Q: Here is the target, a DUF6894 domain-containing protein from Sphingomonas: MPRFDIHIDDGELTGSGVGCTFPDMDAAVAATVHAASLKAEERALCGHRAQRLVCEVLEHGTKNRRHFDVVLRASIP

And the starting nanobody: QVQLVESGGGLVQAGGSLRLSCAASESLSSFSDVGWFRQAPGPEREFVATINIASDFVYYRNSVKGRFTISRDNAKNTVYLQMNNMKPEDTAVYYCAAARRPAIEYAELYDYWGQGTQVTVSS

Backbone model:
């Protein structure tokens, strides 16, 4: 199975997973969205209500890359 | 009781390297996150780096990304911080911390703390 590097940047911190194994790029991207969502949940528990996480997924041994944002906003009455 | 013991601090010239060690009194697998914080004169304690023990997913403060590397050795119950290309602004007391739940950069979520090790970077 191919290997990927994952990076998640919230503006202050960068999270990284190196050499992660996934069936394809779409699976690696889905896992990255999931990880960003968990990070956003943890930040929301600590009071953050609006977040933009800049994500990058790179496939080893190829030029294949994805750059995308995960945006979370919580409106609590 | 969980004990975390830091070692490897000291004086280094700018551009130099140091490696910090944090030895835990129990298996690292009992923790979710183990990481490093630092406190310099004036500012409050700041997050440096953390590693998720189950996944090896790491987070770095952006100002140290590319210069610092967090790693672990489960056989020795030890987490390391390799600090390269050090700058005077890296001068601080460095603390190891461990949490049994996801915590990442939020110091208030870490339950266990070491006593700290002084790192001084001279220009």
């Amino acid at each position: 199975m191919p290997r990927f590097d994952i990076h998640i940047d919230d503006g202050e911190l960068t999270g990284s997973g190196v050499g992660c194994t996934f069936p394809d790029m779409d699976a690696a991207v889905a896992a990255t969205v999931h990880a960003a969502s968990l990070k956003a949940e943890e930040r929301a528990l600590c009071g953050h209500r609006a977040q933009r996480l800049v994500c990058e997924v790179l496939e080893h041994g190829t030029k294949n890359r994805r750059h995308f944002d995960v945006v979370l906003r919580a409106s609590i009455p | 009781q969980v004990q975390l013991v830091e070692s490897g601090g000291g004086l280094v010239q700018a551009g130099g390297s140091l490696r910090l060690s944090c030895a835990a009194s129990e298996s690292l697998s009992s923790f979710s996150d183990v990481g490093w914080f630092r406190q310099a004169p004036g500012p409050e304690r700041e997050f440096v780096a953390t590693i998720n023990i189950a996944s090896d997913f790491v987070y770095y403060r952006n100002s140290v990304k590319g210069r610092f590397t967090i790693s672990r050795d489960n056989a020795k119950n030890t987490v390391y911080l390799q600090m390269n290309n050090m700058k005077p602004e890296d001068t601080a007391v460095y603390y190891c911390a461990a949490a049994r739940r996801p915590a990442i950069e939020y110091a208030e979520l870490y339950d266990y703390w070491g006593q700290g090790t002084q790192v001084t970077v001279s220009s």

Where do they meet?

A: Numbering each chain sequentially, the binder's CDR2 and neighboring framework lie along the target strand from Leu13 to Gly17. CDR3 faces a target helix bearing Lys39, Glu42, Arg43 and Cys46. All structures and outcomes here are computed from predicted interfaces, not measured.

Q: What do Y59S, I104D and Y106E do?

A: The variant is predicted to bind far worse than the start. Asp104 gains a salt bridge to target Lys39, but Ser59 hardly reaches the strand and Glu106 loses packing against target Glu42. Removing two aromatic rings probably outweighs the new charge pair.

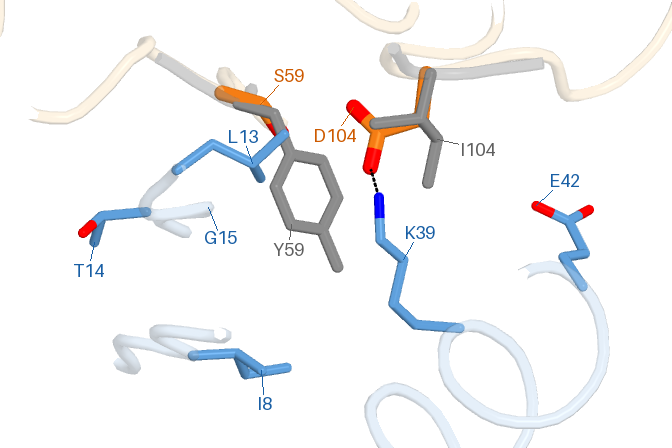
Y59S and I104D near target Leu13 and Lys39, with old side chains gray, new ones orange and target residues blue. These views use one predicted model apiece and draw its polar contacts as dashes; the text follows the consensus of the predictions, so the two can differ.

Q: How about F57Y, A103N and I104Q?

A: The modelled interface deteriorates sharply against the start. Tyr57 hydrogen-bonds to the target's Gly15 backbone, Gln104 trades packing on target Lys39 for a hydrogen bond, and Asn103 finds no lasting partner. The new bonds may not repay the cost of taking polar groups out of water.

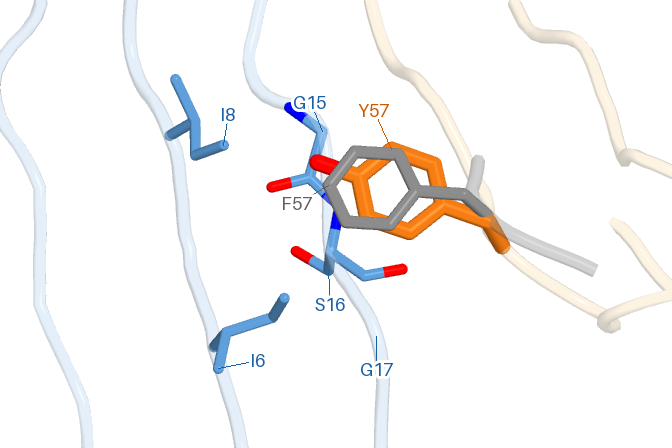
F57Y beside target Gly15, Ser16 and Gly17.

Q: And F57L, Y59F and A103L?

A: This variant outperforms the start in silico, becoming the best design so far. Phe59 reaches target Ile8 while releasing Leu13 and Lys39, Leu57 keeps only target Ser16, and Leu103 merely grazes the helix. Binder Ile104 and Glu105 gain backbone hydrogen bonds to target Glu42, which may help, though no single mutation can be credited.

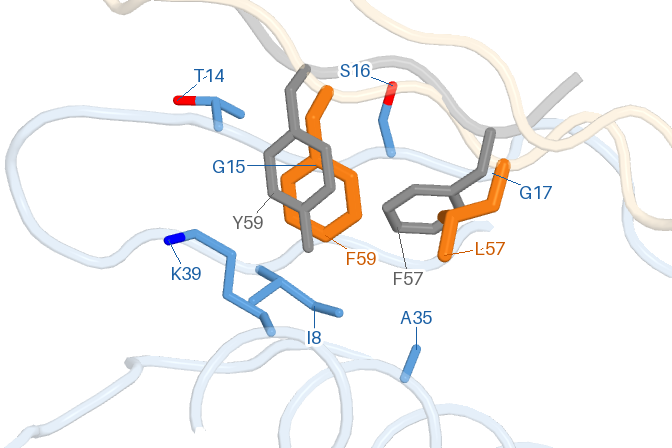
Y59F and F57L near target Ile8, Gly15 and Ser16.

Q: What happens on adding I104W and Y106M?

A: They are predicted to diminish binding greatly. Trp104 adds packing on target Ala35 and Leu38, but Met106 loses the tyrosine's contact with target Arg43 and its hydrogen bonds to Glu42 and His48. Those losses may dominate.

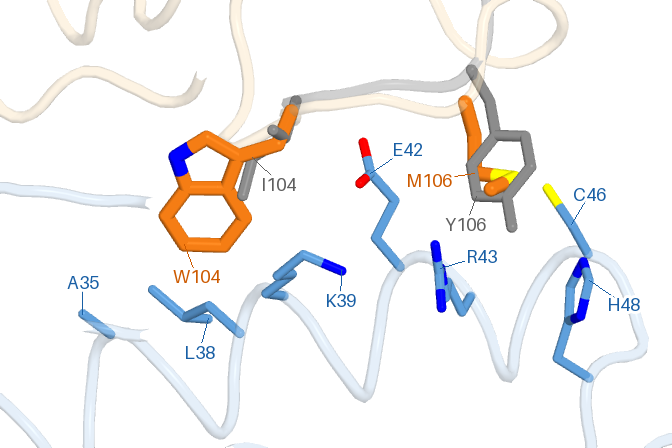
Y106M and I104W near target Leu38, Glu42 and His48.

Q: What about reverting with L57F and F59Y?

A: The modelled interface improves, making this the best design so far. Phe57 covers target Ile6, Ile8 and Gly15 through Gly17, and Tyr59 regains target Lys39. Only A103L now separates this design from the start, so it appears helpful, although its faint contact doesn't explain why.

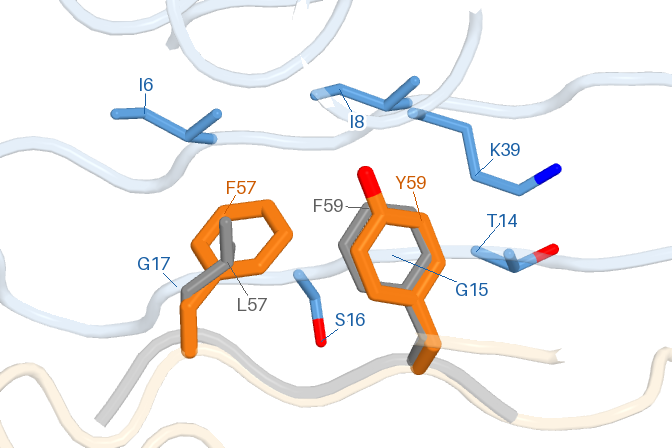
F59Y and L57F near target Ile6, Ile8 and Lys39.

Q: How do F57V and Y106E fare from there?

A: They make a much poorer predicted binder. Val57 seems too short to reach the target's isoleucines, while Glu106 loses hydrogen bonds to target Arg43 and His48 and brings another acid beside Glu42.

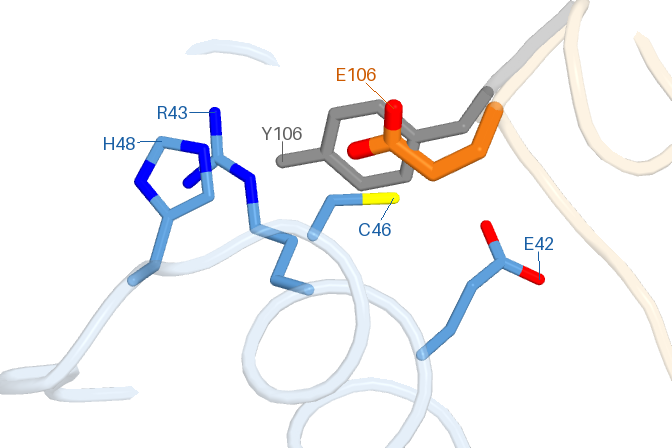
Y106E among target Glu42, Arg43, Cys46 and His48.

Q: And F57Y, Y59H and L109Q?

A: That combination underperforms badly in silico. Tyr57 bonds to target Gly15 but leaves Ile6 and Ile8, His59 retains only target Gly15, and Gln109 gives up the leucine's packing on target Glu42 and Cys46. Both halves of the interface thin out.

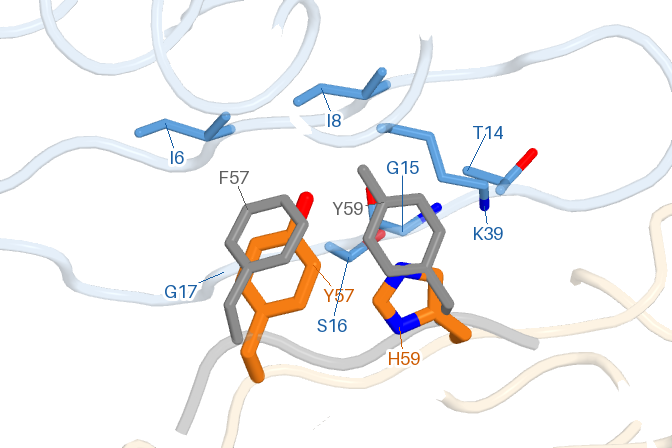
F57Y and Y59H near target Ile8, Gly15 and Lys39.

Q: What comes of Y59N with I104E?

A: The pair is predicted to diminish binding sharply. Asn59 exchanges the ring's packing for a hydrogen bond to the target's Gly15 backbone. Glu104 sits near target Glu42, where repulsion is likely, and binder Glu105 loses its salt bridge to target Lys39.

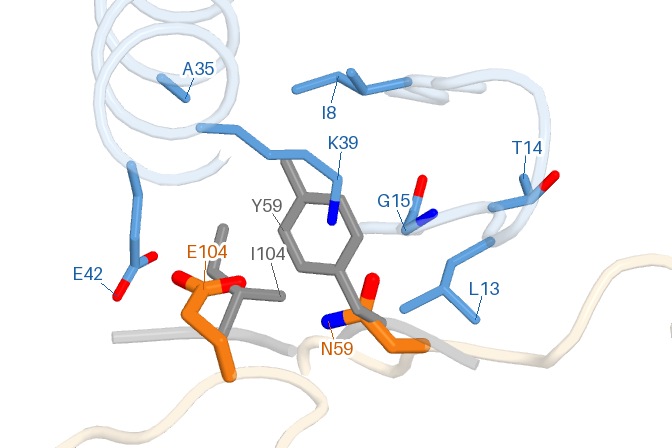
Y59N and I104E near target Gly15, Lys39 and Glu42.

Q: What about F57M, I104L and E105F?

A: This is a far poorer predicted binder. Its placement on the target is too uncertain for contacts to explain the result.

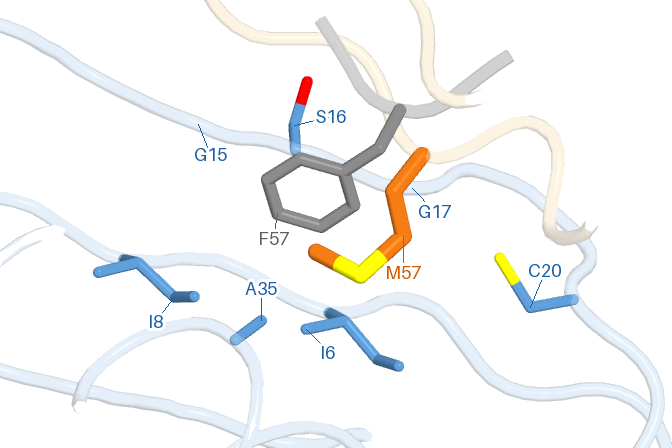
F57M with target Ile6, Ile8 and Ser16.

Q: Suppose F57Y is paired with Y106I?

A: The variant is predicted to bind worse. Tyr57 again loses target Ile6 and Ile8. Ile106 stays on the helix and picks up target Leu45, but drops Arg43 and His48, plausibly because it lacks tyrosine's reach and hydroxyl.

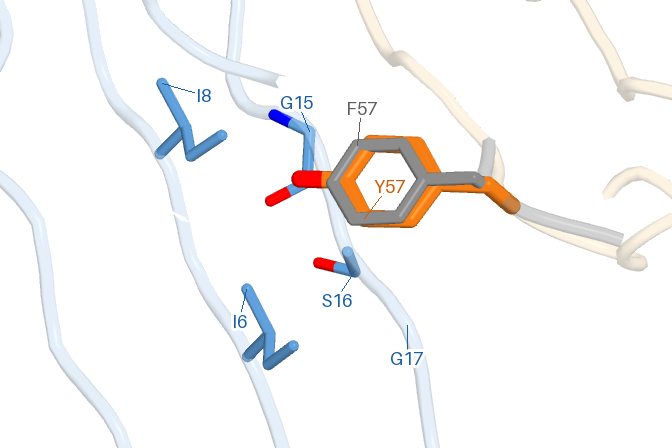
F57Y near target Ile6, Ile8 and Gly15.

Q: How do V58I, L103P and E105Q compare?

A: They underperform the best design so far in silico. Ile58 keeps its backbone bond to target Ser16, and Pro103 only brushes the helix. Gln105 removes a charge near target Asp10, Glu12 and Glu42, but trades salt bridges with Lys39 and Arg43 for hydrogen bonds to Glu12 and Lys39. Any of the mutations could be responsible.

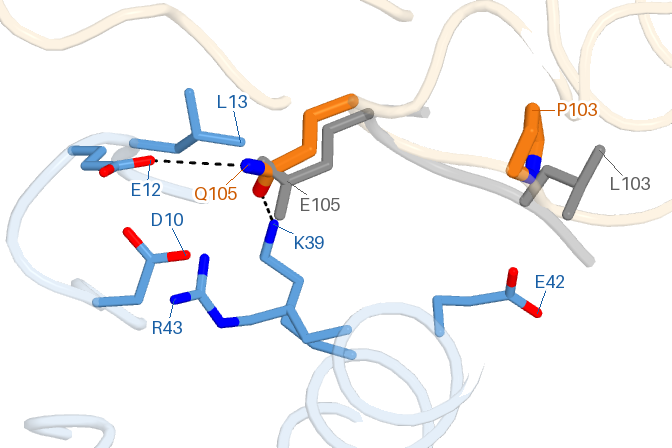
E105Q and L103P near target Glu12, Lys39 and Glu42.

Q: And D56S, Y59R and L103N?

A: The modelled interface deteriorates severely, and no reliable arrangement emerges. Arginine might be unwelcome near target Lys39, but there are no dependable contacts to confirm that.

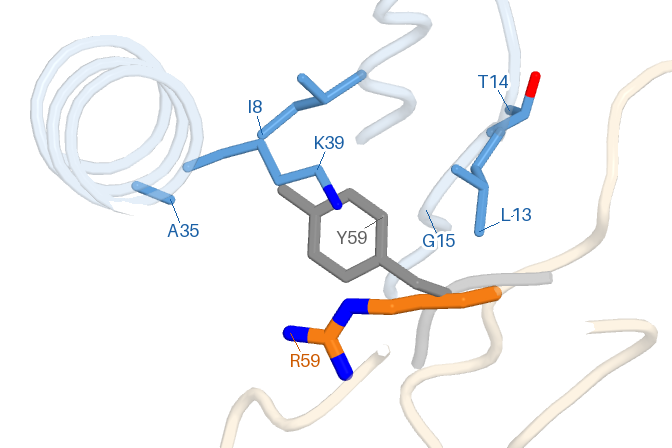
Y59R with target Thr14, Gly15 and Lys39.

Q: What do V58A and L103P give?

A: A much poorer predicted binder. Ala58 preserves the backbone bond to target Ser16, but Pro103 makes no stable contact and binder Ile104 loses its backbone bond to target Glu42. Proline may distort CDR3, though these modest changes don't fully explain the drop.

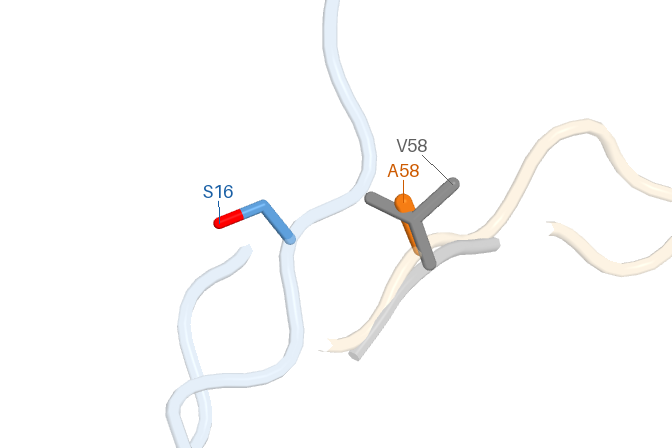
V58A beside target Ser16.

Q: How about F57Y, I104K and Y106H?

A: Together they underperform heavily in silico. Tyr57 leaves the target's isoleucines, His106 holds only target Cys46, and Lys104 nearly loses touch with the helix, perhaps repelled by target Lys39.

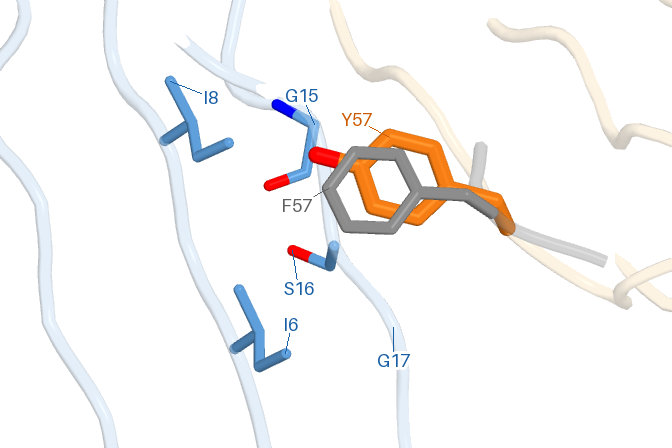
F57Y with target Ile6, Ile8 and Gly15 through Gly17.

Q: And Y59W, L103S and E105Q?

A: These are predicted to boost binding, giving a new best design so far. Trp59 keeps the tyrosine's contacts and adds target Ile8 and Leu13, while binder Phe57 gains target Ala35. Gln105 gives up the salt bridges but hydrogen-bonds to target Lys39 without repelling nearby acids, and Ser103 stays peripheral. Broader packing and reduced repulsion may both contribute, though E105Q also appeared in a poorer variant.

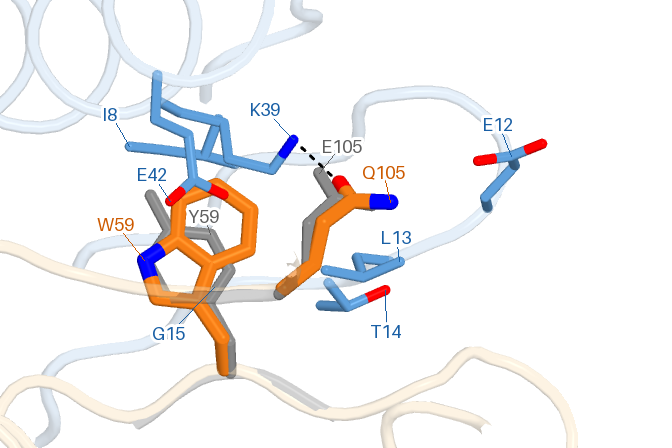
Y59W and E105Q near target Ile8, Leu13, Lys39 and Glu42.

Q: On that design, what do I104R, Q105S and Y106E do?

A: The modelled interface deteriorates. Arg104 forms a salt bridge with target Glu42, Glu106 forms one with target Arg43, and Ser105 hydrogen-bonds to the helix. However, Glu106 loses target His48 and puts its charge near Glu42, while binder Glu108 and Leu109 leave target Cys46. The charge pairs apparently fail to compensate.

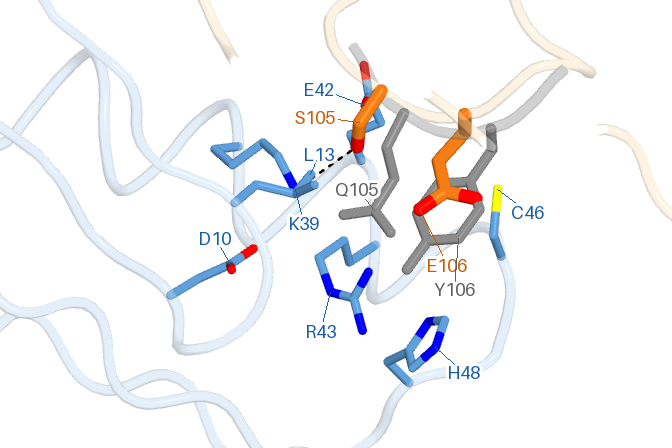
Y106E and Q105S near target Lys39, Glu42 and Arg43.

Q: What about F57M, V58Y and Y106D?

A: The result is a poorer predicted binder. Tyr58 adds packing on target Ser16 and Val18, but Met57 loses target Ile6 and Gly17, and Asp106 loses target Arg43 and His48. Packing around target Cys46 also recedes.

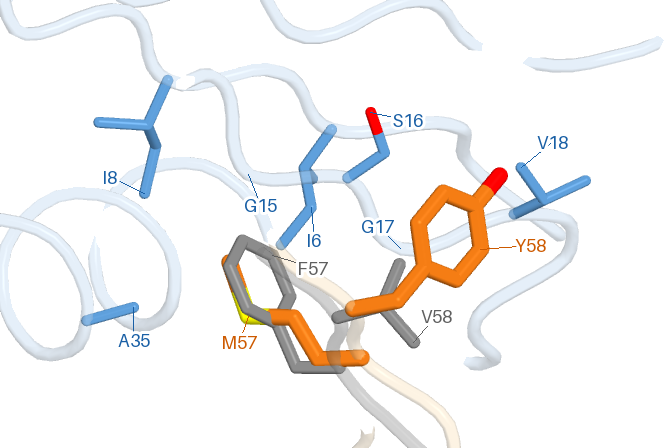
F57M and V58Y near target Ile8, Ser16 and Val18.

Q: And F57Y with V58L?

A: This variant is predicted to bind worse. Leu58 maintains the backbone bond, while Tyr57 bonds to target Gly15 and keeps Ile6 but loses Ile8 and Ala35. Its hydroxyl may suit this nonpolar patch poorly, although F57Y never appears alone.

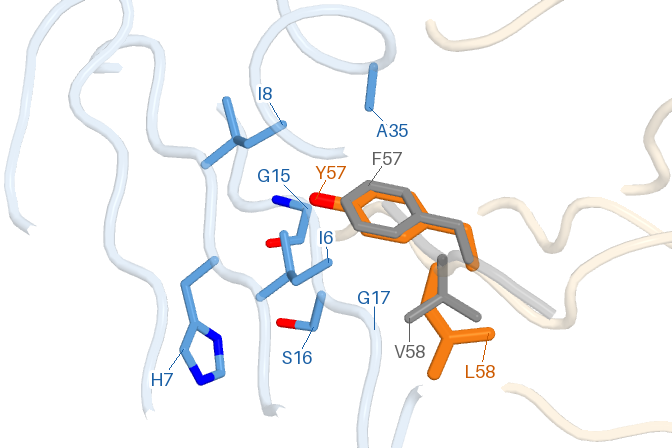
F57Y and V58L near target Ile6, Gly15 and Ser16.

Q: Which design comes out best overall?

A: The one carrying Y59W, A103S and E105Q relative to the start. It is predicted to bind far better than the original, with a confidently modelled interface.

Its sequence is: QVQLVESGGGLVQAGGSLRLSCAASESLSSFSDVGWFRQAPGPEREFVATINIASDFVWYRNSVKGRFTISRDNAKNTVYLQMNNMKPEDTAVYYCAAARRPSIQYAELYDYWGQGTQVTVSS

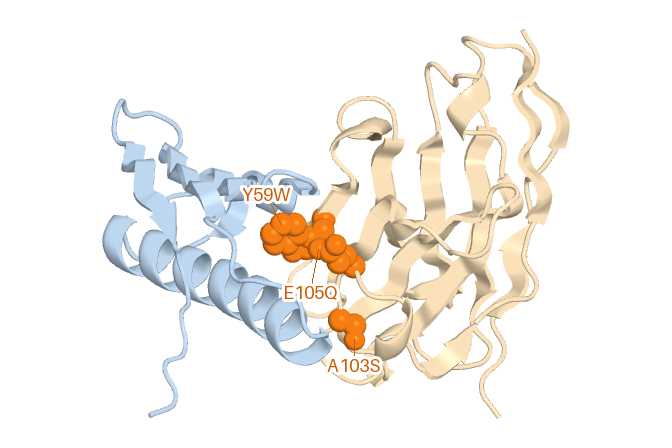
The whole final complex, with the target pale blue, the binder pale orange and side chains that differ from the start as orange spheres.

Q: So what does this target want from a binder?

A: Along the strand, the predictions favor backbone pairing through binder Val58, Tyr60 and Asn62, combined with large aromatic side chains. Phe57 and Trp59 cover target Gly15, whose lack of a side chain probably leaves room for rings, and reach the hydrophobic patch around Ile8.

At the helix, they favor hydrophobic Ile104 against target Lys39 and Tyr106 spanning target Glu42, Arg43, Cys46 and His48, with binder Leu109 alongside. Neutral, polar Gln105 fits among the mixed charges, and the CDR3 backbone bonds to target Glu42. Binder position 103 accommodates leucine or serine and may act indirectly.

They disfavor small or charged residues at binder position 59, tyrosine at 57, proline at 103, charge at 104, and replacing Val58 or Tyr106. Because mutations come in groups, these are trends, but new hydrogen bonds and salt bridges repeatedly fail to rescue variants that lose aromatic packing.